Engineer: The target is a surface antigen from Oxalobacteraceae. Its site combines helices, strands and loops, and the binder is a nanobody.

Target sequence: MYKKSLKIISAAAVLLLAASSVQAANMRFLDATPITYLKKKDHADLHKAAAAVLDDKKDGESANWTNEGLGNSVRINAEISVANTTNDNATTCRSLTVVLHAKGQDQTLTLPLCKKAAGAWAIEKK

Starting nanobody: QVQLVESGGGLVQAGGSLKVSCAASGRTFSDKVAAWFRQAPGKEREFVSGINSAGNTKYADSVKGRFTISRDNTKNTVSLQMDSLKPEDTAVYYCAALPFLAYMGITPDAADYWGQGTQVTVSS

Folding the sequences together gives this model.
């Protein structure tokens, strides 16, 4: 009788912990974004593709990117576009937009970048 | 409110080593670029090193081969191991968090959040 009561209490505690684990997993799932699924090769390849768009595309044009073949089991896709191009004293500035898609979620990233002459794309001090 | 707190600064002899760390509140570094900048007296804040959320790294030419940036995702911290220190490395070292896309060009203007800085002094 006494040992059965202890086992019943332990089983109820396990069930409560399991419910807590499910709630914790749901909260962790809600915190994930497409960025969090990118691995090293994905990041590098995406930034290379973004640099090519900054260099080669006209405002309003876009390119599609995918991490297919890079060794990540999570399929990630992106649409990369540029807008609002300005040219002033050998400085070119553009708004870069990347829309990431992963695990049924979308994430839109926009950042203005500038490039001086032969330099790399970077944010200039306002 | 996001907070970045640097630690590990101090006085060290030339040729010595020092490690500075940056602890962030919450999940700040999970999808952001973490970067170290430094500011010597009378100079502008300059880029030292950066690391993206996946662990890709960048270094200023003046520190390549001497400094190593790393991140610990479980502690939400970023560290800078500084070896073969020179007097010209003397500066206040600042931790910053920047948007994902700023990895393309890591500048002070791109930072969303700044730490208060930690002094590193390298004596001859």
């Amino acid at each position: 009788m006494y040992k059965k009561s202890l086992k019943i209490i332990s089983a109820a505690a396990v069930l409560l912990l399991a419910a807590s684990s499910v709630q914790a997993a749901n909260m962790r799932f809600l915190d994930a974004t497409p960025i969090t699924y990118l691995k090293k090769k994905d990041h590098a390849d995406l930034h290379k593709a973004a640099a090519a768009v900054l260099d080669d595309k006209k405002d309003g044009e876009s390119a599609n990117w995918t991490n297919e073949g890079l060794g990540n089991s999570v399929r990630i896709n992106a649409e990369i576009s540029v807008a609002n191009t300005t040219n002033d004293n050998a400085t070119t500035c553009r708004s870069l937009t990347v829309v990431l898609h992963a695990k049924g979620q979308d994430q839109t990233l926009t950042l203005p970048l500038c490039k001086k002459a032969a330099g790399a794309w970077a944010i200039e001090k306002k | 409110q996001v907070q970045l707190v640097e630690s590990g600064g101090g006085l060290v002899q030339a040729g010595g080593s020092l490690k500075v760390s940056c602890a962030a509140s919450g999940r700040t570094f999970s999808d952001k670029v973490a970067a170290w900048f430094r500011q010597a007296p009378g100079k502008e804040r300059e880029f030292v090193s950066g690391i993206n959320s996946a662990g890709n790294t960048k270094y200023a030419d003046s520190v390549k081969g001497r400094f190593t940036i790393s991140r610990d995702n479980t502690k939400n911290t970023v560290s800078l191991q500084m070896d073969s220190l020179k007097p010209e490395d003397t500066a206040v070292y600042y931790c910053a968090a920047l948007p994902f896309l700023a990895y393309m060009g890591i500048t002070p203007d791109a930072a969303d959040y700044w730490g208060q800085g930690t002094q590193v002094t390298v004596s001859s």

How do they meet?

Analyst: In the binder's CDR3, F100, L101 and M104 lie against a largely hydrophobic surface that includes target L46, L109 and L111. CDR1 sits by target D31 and I35, and CDR2 by target K40 and H43. Numbering is sequential along each chain and follows no antibody scheme. All structures and shifts in binding here are computed, not measured.

Engineer: The first round changes Y to F at position 103 and D to N at position 109, both in CDR3. What happens?

Analyst: Y103 rests on target H47, and D109 hydrogen-bonds to the backbone of target K125. The pair is expected to hurt. The nanobody sits differently, with F103 lacking a steady partner and N109 against target K39. Neither change can be blamed alone.

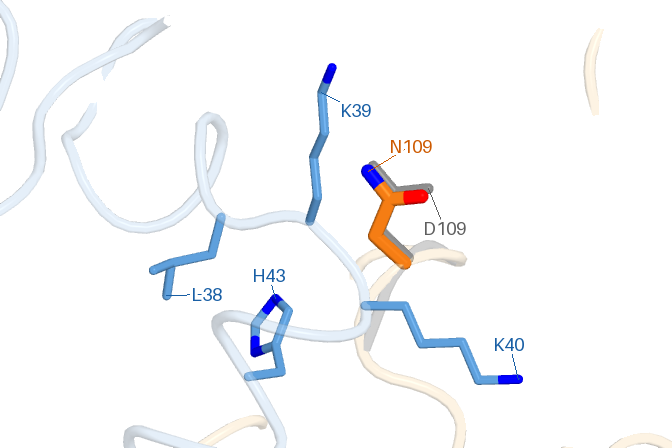
D to N at position 109 with target K39 and K40, designs superimposed, showing the old side chain in gray, the new in orange and target residues in blue. In every panel, a dashed line is a polar contact in that particular model; a bond that most other predictions lack is treated as absent in the text.

Engineer: What about S to A at position 53, in CDR2?

Analyst: S53 hydrogen-bonds to target H43. Predicted affinity is lower with alanine, which only grazes target I35 and H43, although binder R27 gains contact with target R28. Losing the hydroxyl is the likely cost.

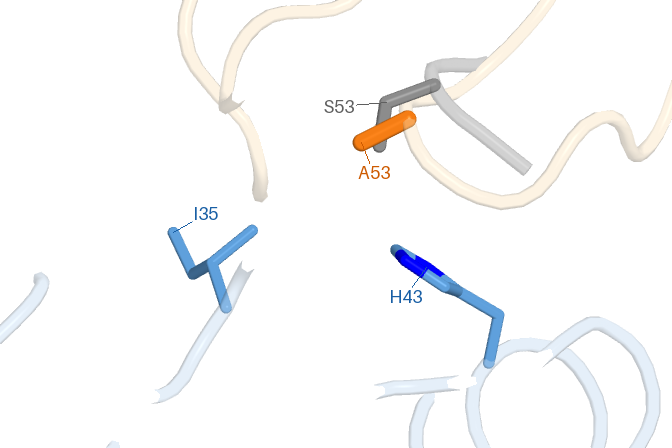
S to A at position 53, with target I35 and H43.

Engineer: And Y to T at position 103?

Analyst: The tyrosine leans on target H47, and replacing it this way is disfavored by the calculation. Threonine hydrogen-bonds to H47, but binder F100 loses that histidine and L101 loses target L96 and V98. The lost packing may outweigh the new bond and the contacts gained elsewhere.

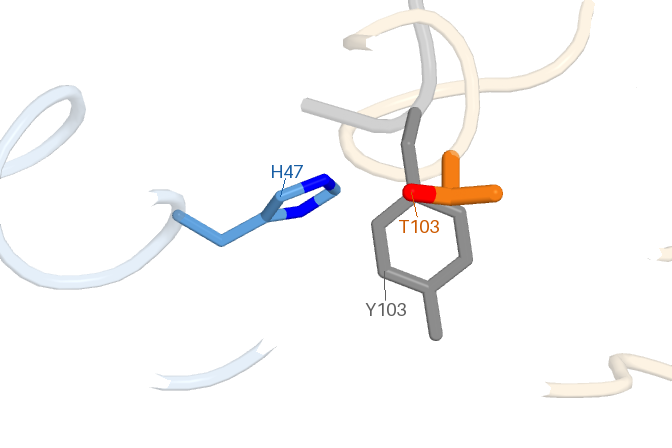
Y to T at position 103, with target H47.

Engineer: How does S to R at position 30, in CDR1, fare?

Analyst: S30 only brushes target T36. The change is predicted to stabilize the complex, and this design becomes the incumbent. Arginine lies against T36, forms a salt bridge with target D31 and hydrogen-bonds to its backbone. Its reach and positive charge probably repay the contacts that binder L101 and M104 lose with target T110 and A51.

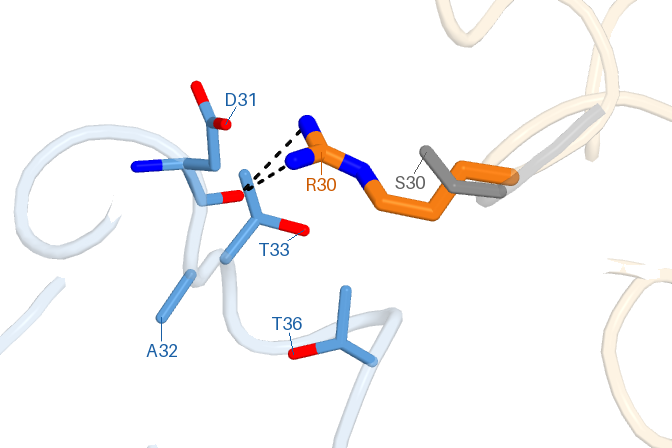
S to R at position 30, with target D31 and T36.

Engineer: What does P to I at position 99, in CDR3, do?

Analyst: P99 sits against target L111. Predicted affinity is far lower than the incumbent's. The binding pose shifts, putting isoleucine against target H43 and H47. Proline restricts the backbone, so it may hold the neighboring F100 and L101 in place.

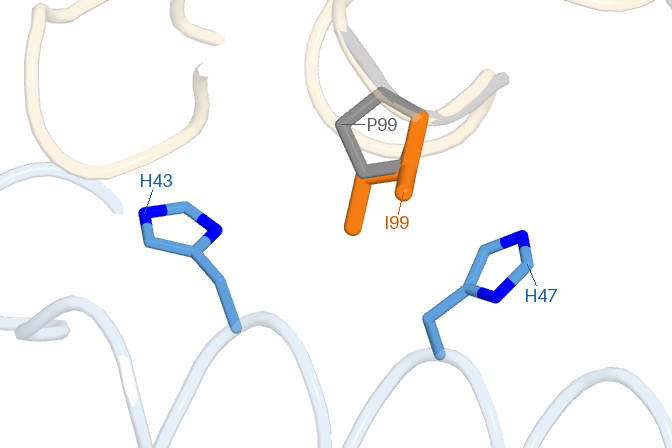
P to I at position 99, designs superimposed, with target H43 and H47.

Engineer: And Y to L at position 103?

Analyst: Y103 still rests on target H47. Leucine is predicted to be advantageous and joins R30 in the incumbent. It hardly reaches H47, but binder P99 gains target I123, F100 gains target L100, and binder D31 hydrogen-bonds to target Q107. Meanwhile S53 loses its bond to target H43, and F100 leaves H43 and H47. A smaller aliphatic side chain may let CDR3 settle toward the strands.

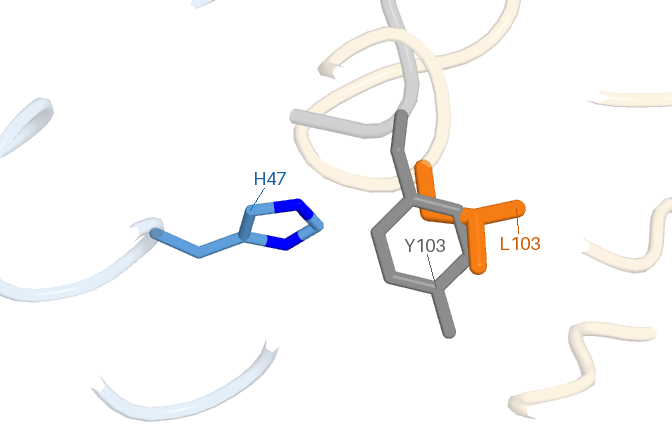
Y to L at position 103, with target H47.

Engineer: What comes of G to I at position 105, in CDR3?

Analyst: G105 skims target W121, A122 and I123. Isoleucine is predicted to be very damaging, and no reliable binding arrangement emerges. There may be no room for a branched side chain, or the loop may need glycine's flexibility.

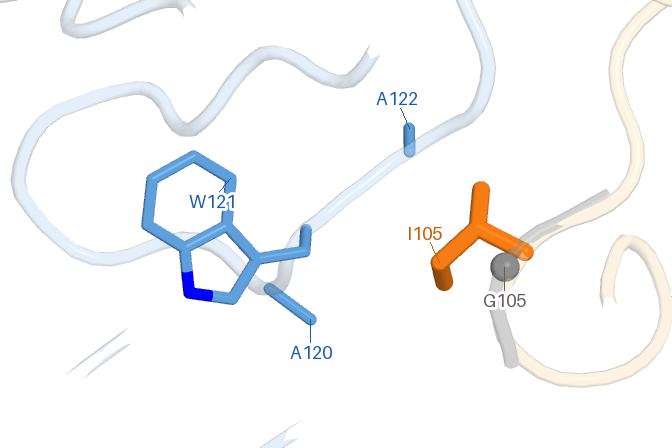
G to I at position 105, with target A120, W121 and A122.

Engineer: How about S to T at position 53?

Analyst: In the incumbent, S53 has only glancing contact with target I35 and H43. Threonine is predicted to be tolerated, with no real gain, so serine stays. It hydrogen-bonds to H43. Taken with the alanine result, this suggests that a small hydroxyl-bearing residue suits the spot.

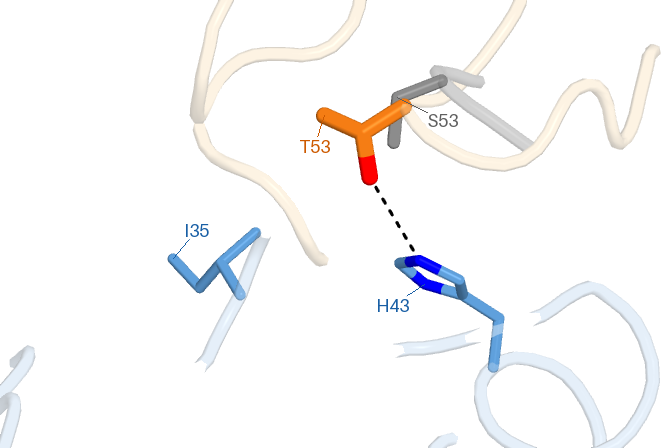
S to T at position 53, with target I35 and H43.

Engineer: And P to L at position 99?

Analyst: P99 now touches target L111, I123 and K125. Leucine is strongly disfavored by the calculation, which cannot place the nanobody with confidence. As with isoleucine, hydrophobicity seems no substitute for proline's compact ring.

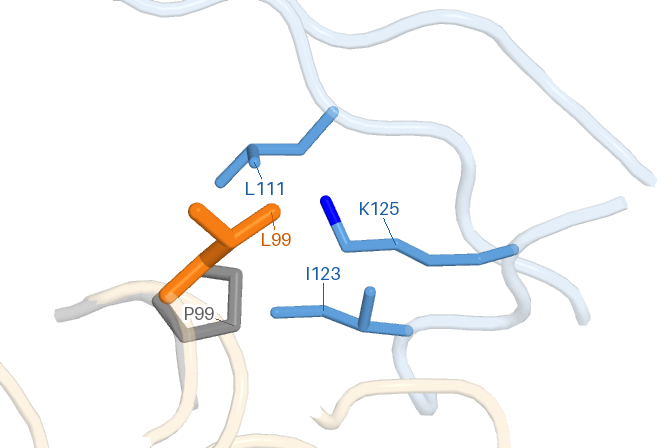
P to L at position 99, designs superimposed, with target L111, I123 and K125.

Engineer: What follows from R to N at position 27, in CDR1?

Analyst: R27 forms a salt bridge with target D31. Predicted affinity is about unchanged, and the incumbent stands. Asparagine finds no lasting contact, so the bridge appears dispensable, perhaps because binder R30 reaches the same aspartate.

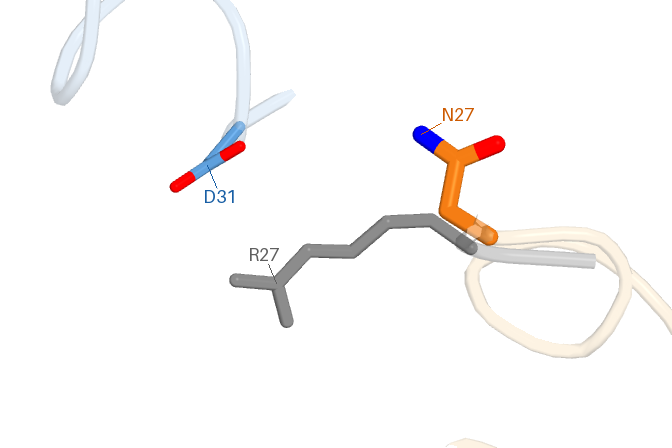
R to N at position 27, with target D31.

Engineer: This round pairs P to E at position 99 with G to M at position 105. What is the result?

Analyst: P99 lies on target L111, I123 and K125, while G105 grazes target W121 through I123. Together the changes are expected to hurt badly. In an altered pose, E99 meets target H47 and M105 meets target I35 and T36. Either could disrupt the loop, and their effects cannot be separated.

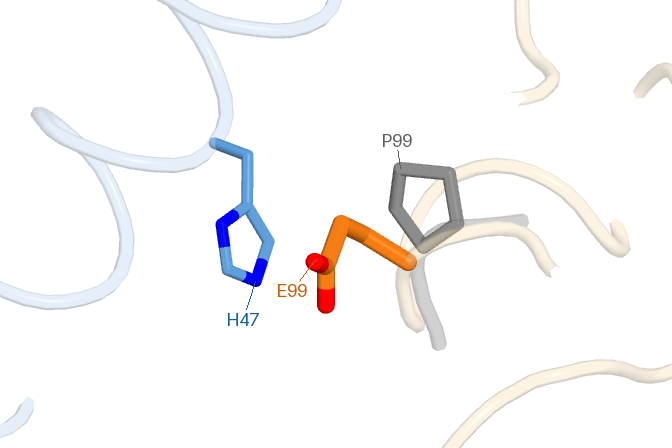
P to E at position 99, designs superimposed, with target H47.

Engineer: What about N to K at position 56, in CDR2?

Analyst: N56 rests against target K40 and hydrogen-bonds to its backbone. Lysine is predicted to destabilize the complex greatly, leaving no trustworthy pose. It probably sacrifices that bond while bringing positive charge to a lysine-rich stretch of the target.

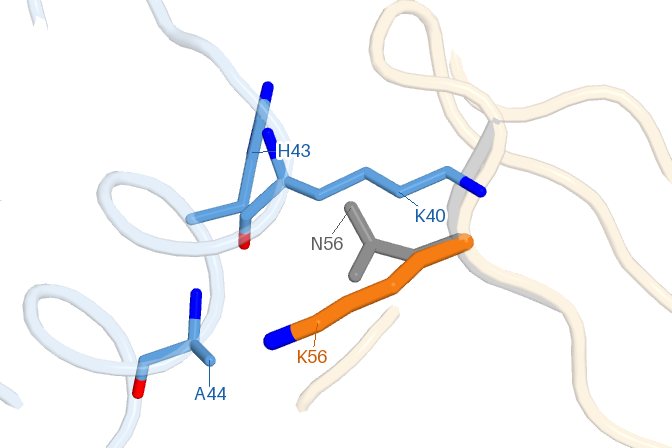
N to K at position 56, designs superimposed, with target K40, H43 and A44.

Engineer: And D to K at position 109 with A to S at position 110, in CDR3?

Analyst: D109 shares a backbone hydrogen bond with target K125 but sits against the similarly charged target E124. A110 touches target I123. The pair is favored by the calculation, and both enter the incumbent. K109 keeps those contacts without the like charge, while S110 hydrogen-bonds to the I123 backbone through both its main chain and its hydroxyl. Binder G105 also gains a backbone bond to I123, as T107 loses its bond there. Relieved repulsion and better hydrogen bonding may both contribute, but neither change is isolated.

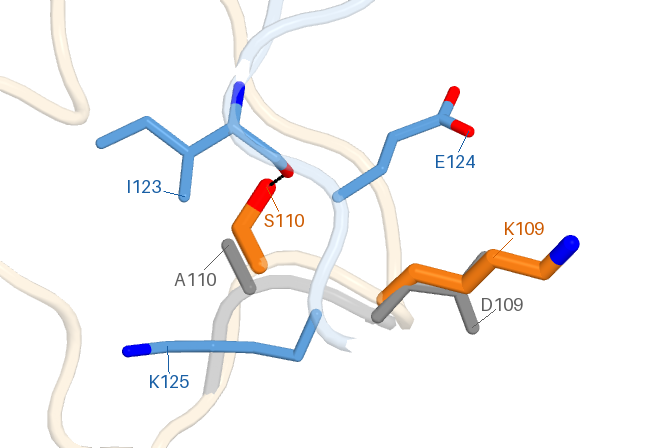
D to K at position 109 and A to S at position 110, with target I123, E124 and K125.

Engineer: How does N to K at position 56 fare alongside T to I at position 107, in CDR3?

Analyst: N56 bonds to the backbone of target K40, and T107 lightly touches target A122 through E124. Predicted affinity is much lower, and the pose is uncertain. Lysine alone has a similar effect earlier, so this says little about isoleucine.

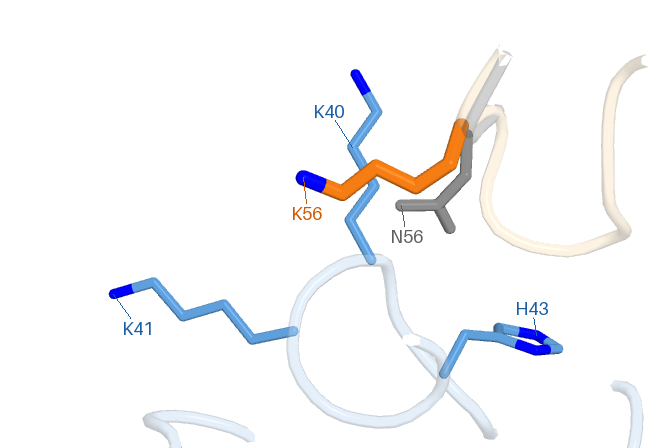
N to K at position 56, designs superimposed, with target K40, K41 and H43.

Engineer: What does L to R at position 103 do?

Analyst: L103 makes only faint contact with target H47. Arginine is expected to hurt severely, and no dependable pose is found. The faint contact does not explain so large an effect, though a charge may be unwelcome beside the hydrophobic patch.

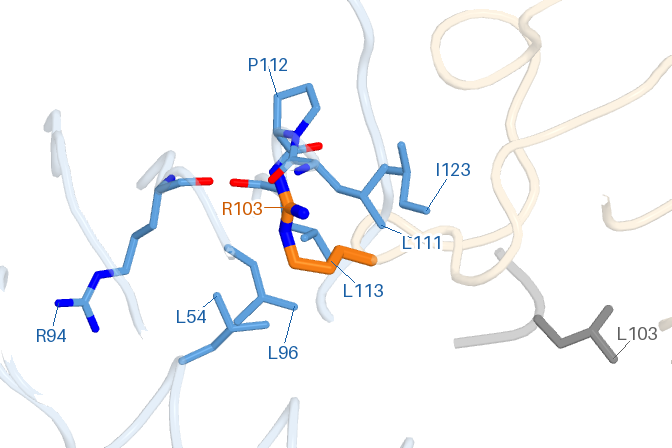
L to R at position 103, designs superimposed, with target L54, R94, L96, L111 and L113.

Engineer: And G to Y at position 105?

Analyst: G105 now shares a backbone hydrogen bond with target I123. The change is heavily disfavored by the calculation. Tyrosine presses against target L113, W121 and I123, but binder M104 loses target A50, A51 and L113. The ring seems to crowd methionine out, consistent with the other bulky replacements here.

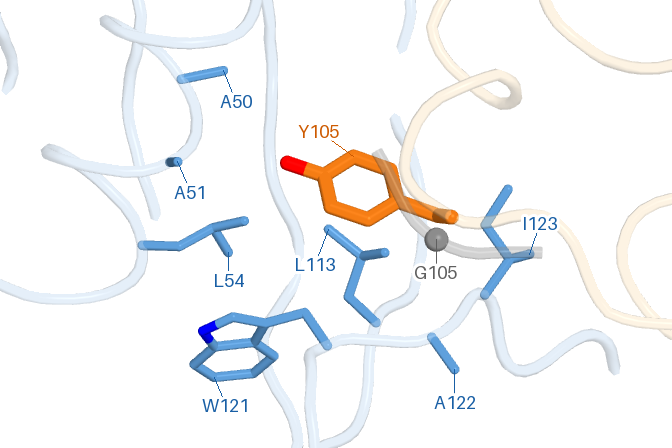
G to Y at position 105, with target A50, A51, L113, W121 and I123.

Engineer: What about D to L at position 31, in the binder's CDR1?

Analyst: That aspartate lies against target I35. Leucine is predicted to be damaging, so the incumbent stays. It makes no steady contact, and although binder F100 and L101 gain the target's H43 and H47, P99 loses target K125 and G105 loses its bond to target I123. The cost may come from this shift in CDR3.

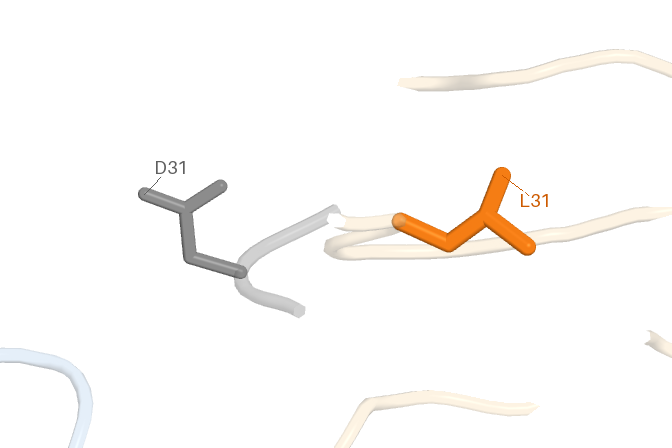
D to L at position 31, designs superimposed, with no target residue near enough to draw.

Engineer: Which design is best overall?

Analyst: The one carrying R30, L103, K109 and S110, whose predicted affinity is far higher than the starting nanobody's and whose interface is confidently modelled.

Final sequence: QVQLVESGGGLVQAGGSLKVSCAASGRTFRDKVAAWFRQAPGKEREFVSGINSAGNTKYADSVKGRFTISRDNTKNTVSLQMDSLKPEDTAVYYCAALPFLALMGITPKSADYWGQGTQVTVSS

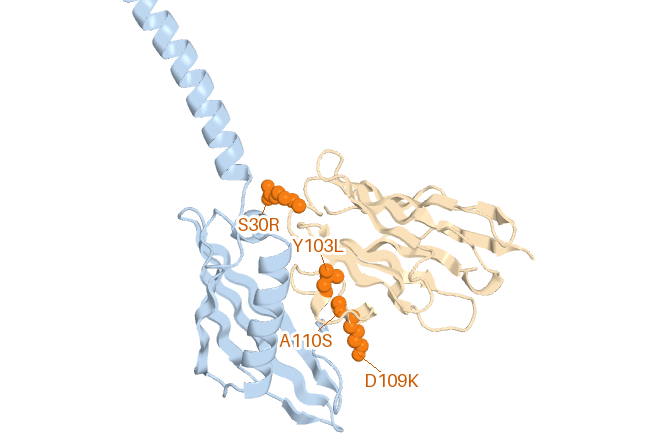
The final complex, with the target in pale blue, the binder in pale orange and side chains that differ from the start as orange spheres.

Engineer: So what does this target want from a binder?

Analyst: The predictions favor a hydrophobic CDR3 center, with F100 on target I35, L38, L46, L100 and L109, L101 on target L46 and L111, and M104 on target H47, A50, A51 and L113. Proline at 99, leucine at 103 and glycine at 105 appear to support that fit.

Around it, they favor polar residues that bond to the target's backbone: binder R30 at target D31, N56 at target K40, and K109 with S110 along target I123 to K125. Binder position 53 takes serine or threonine, 27 takes arginine or asparagine, and 31 prefers aspartate to leucine.

They argue against replacing P99, adding bulk at 105, or placing threonine or arginine at 103 or lysine at 56, and possibly against a negative charge beside target E124.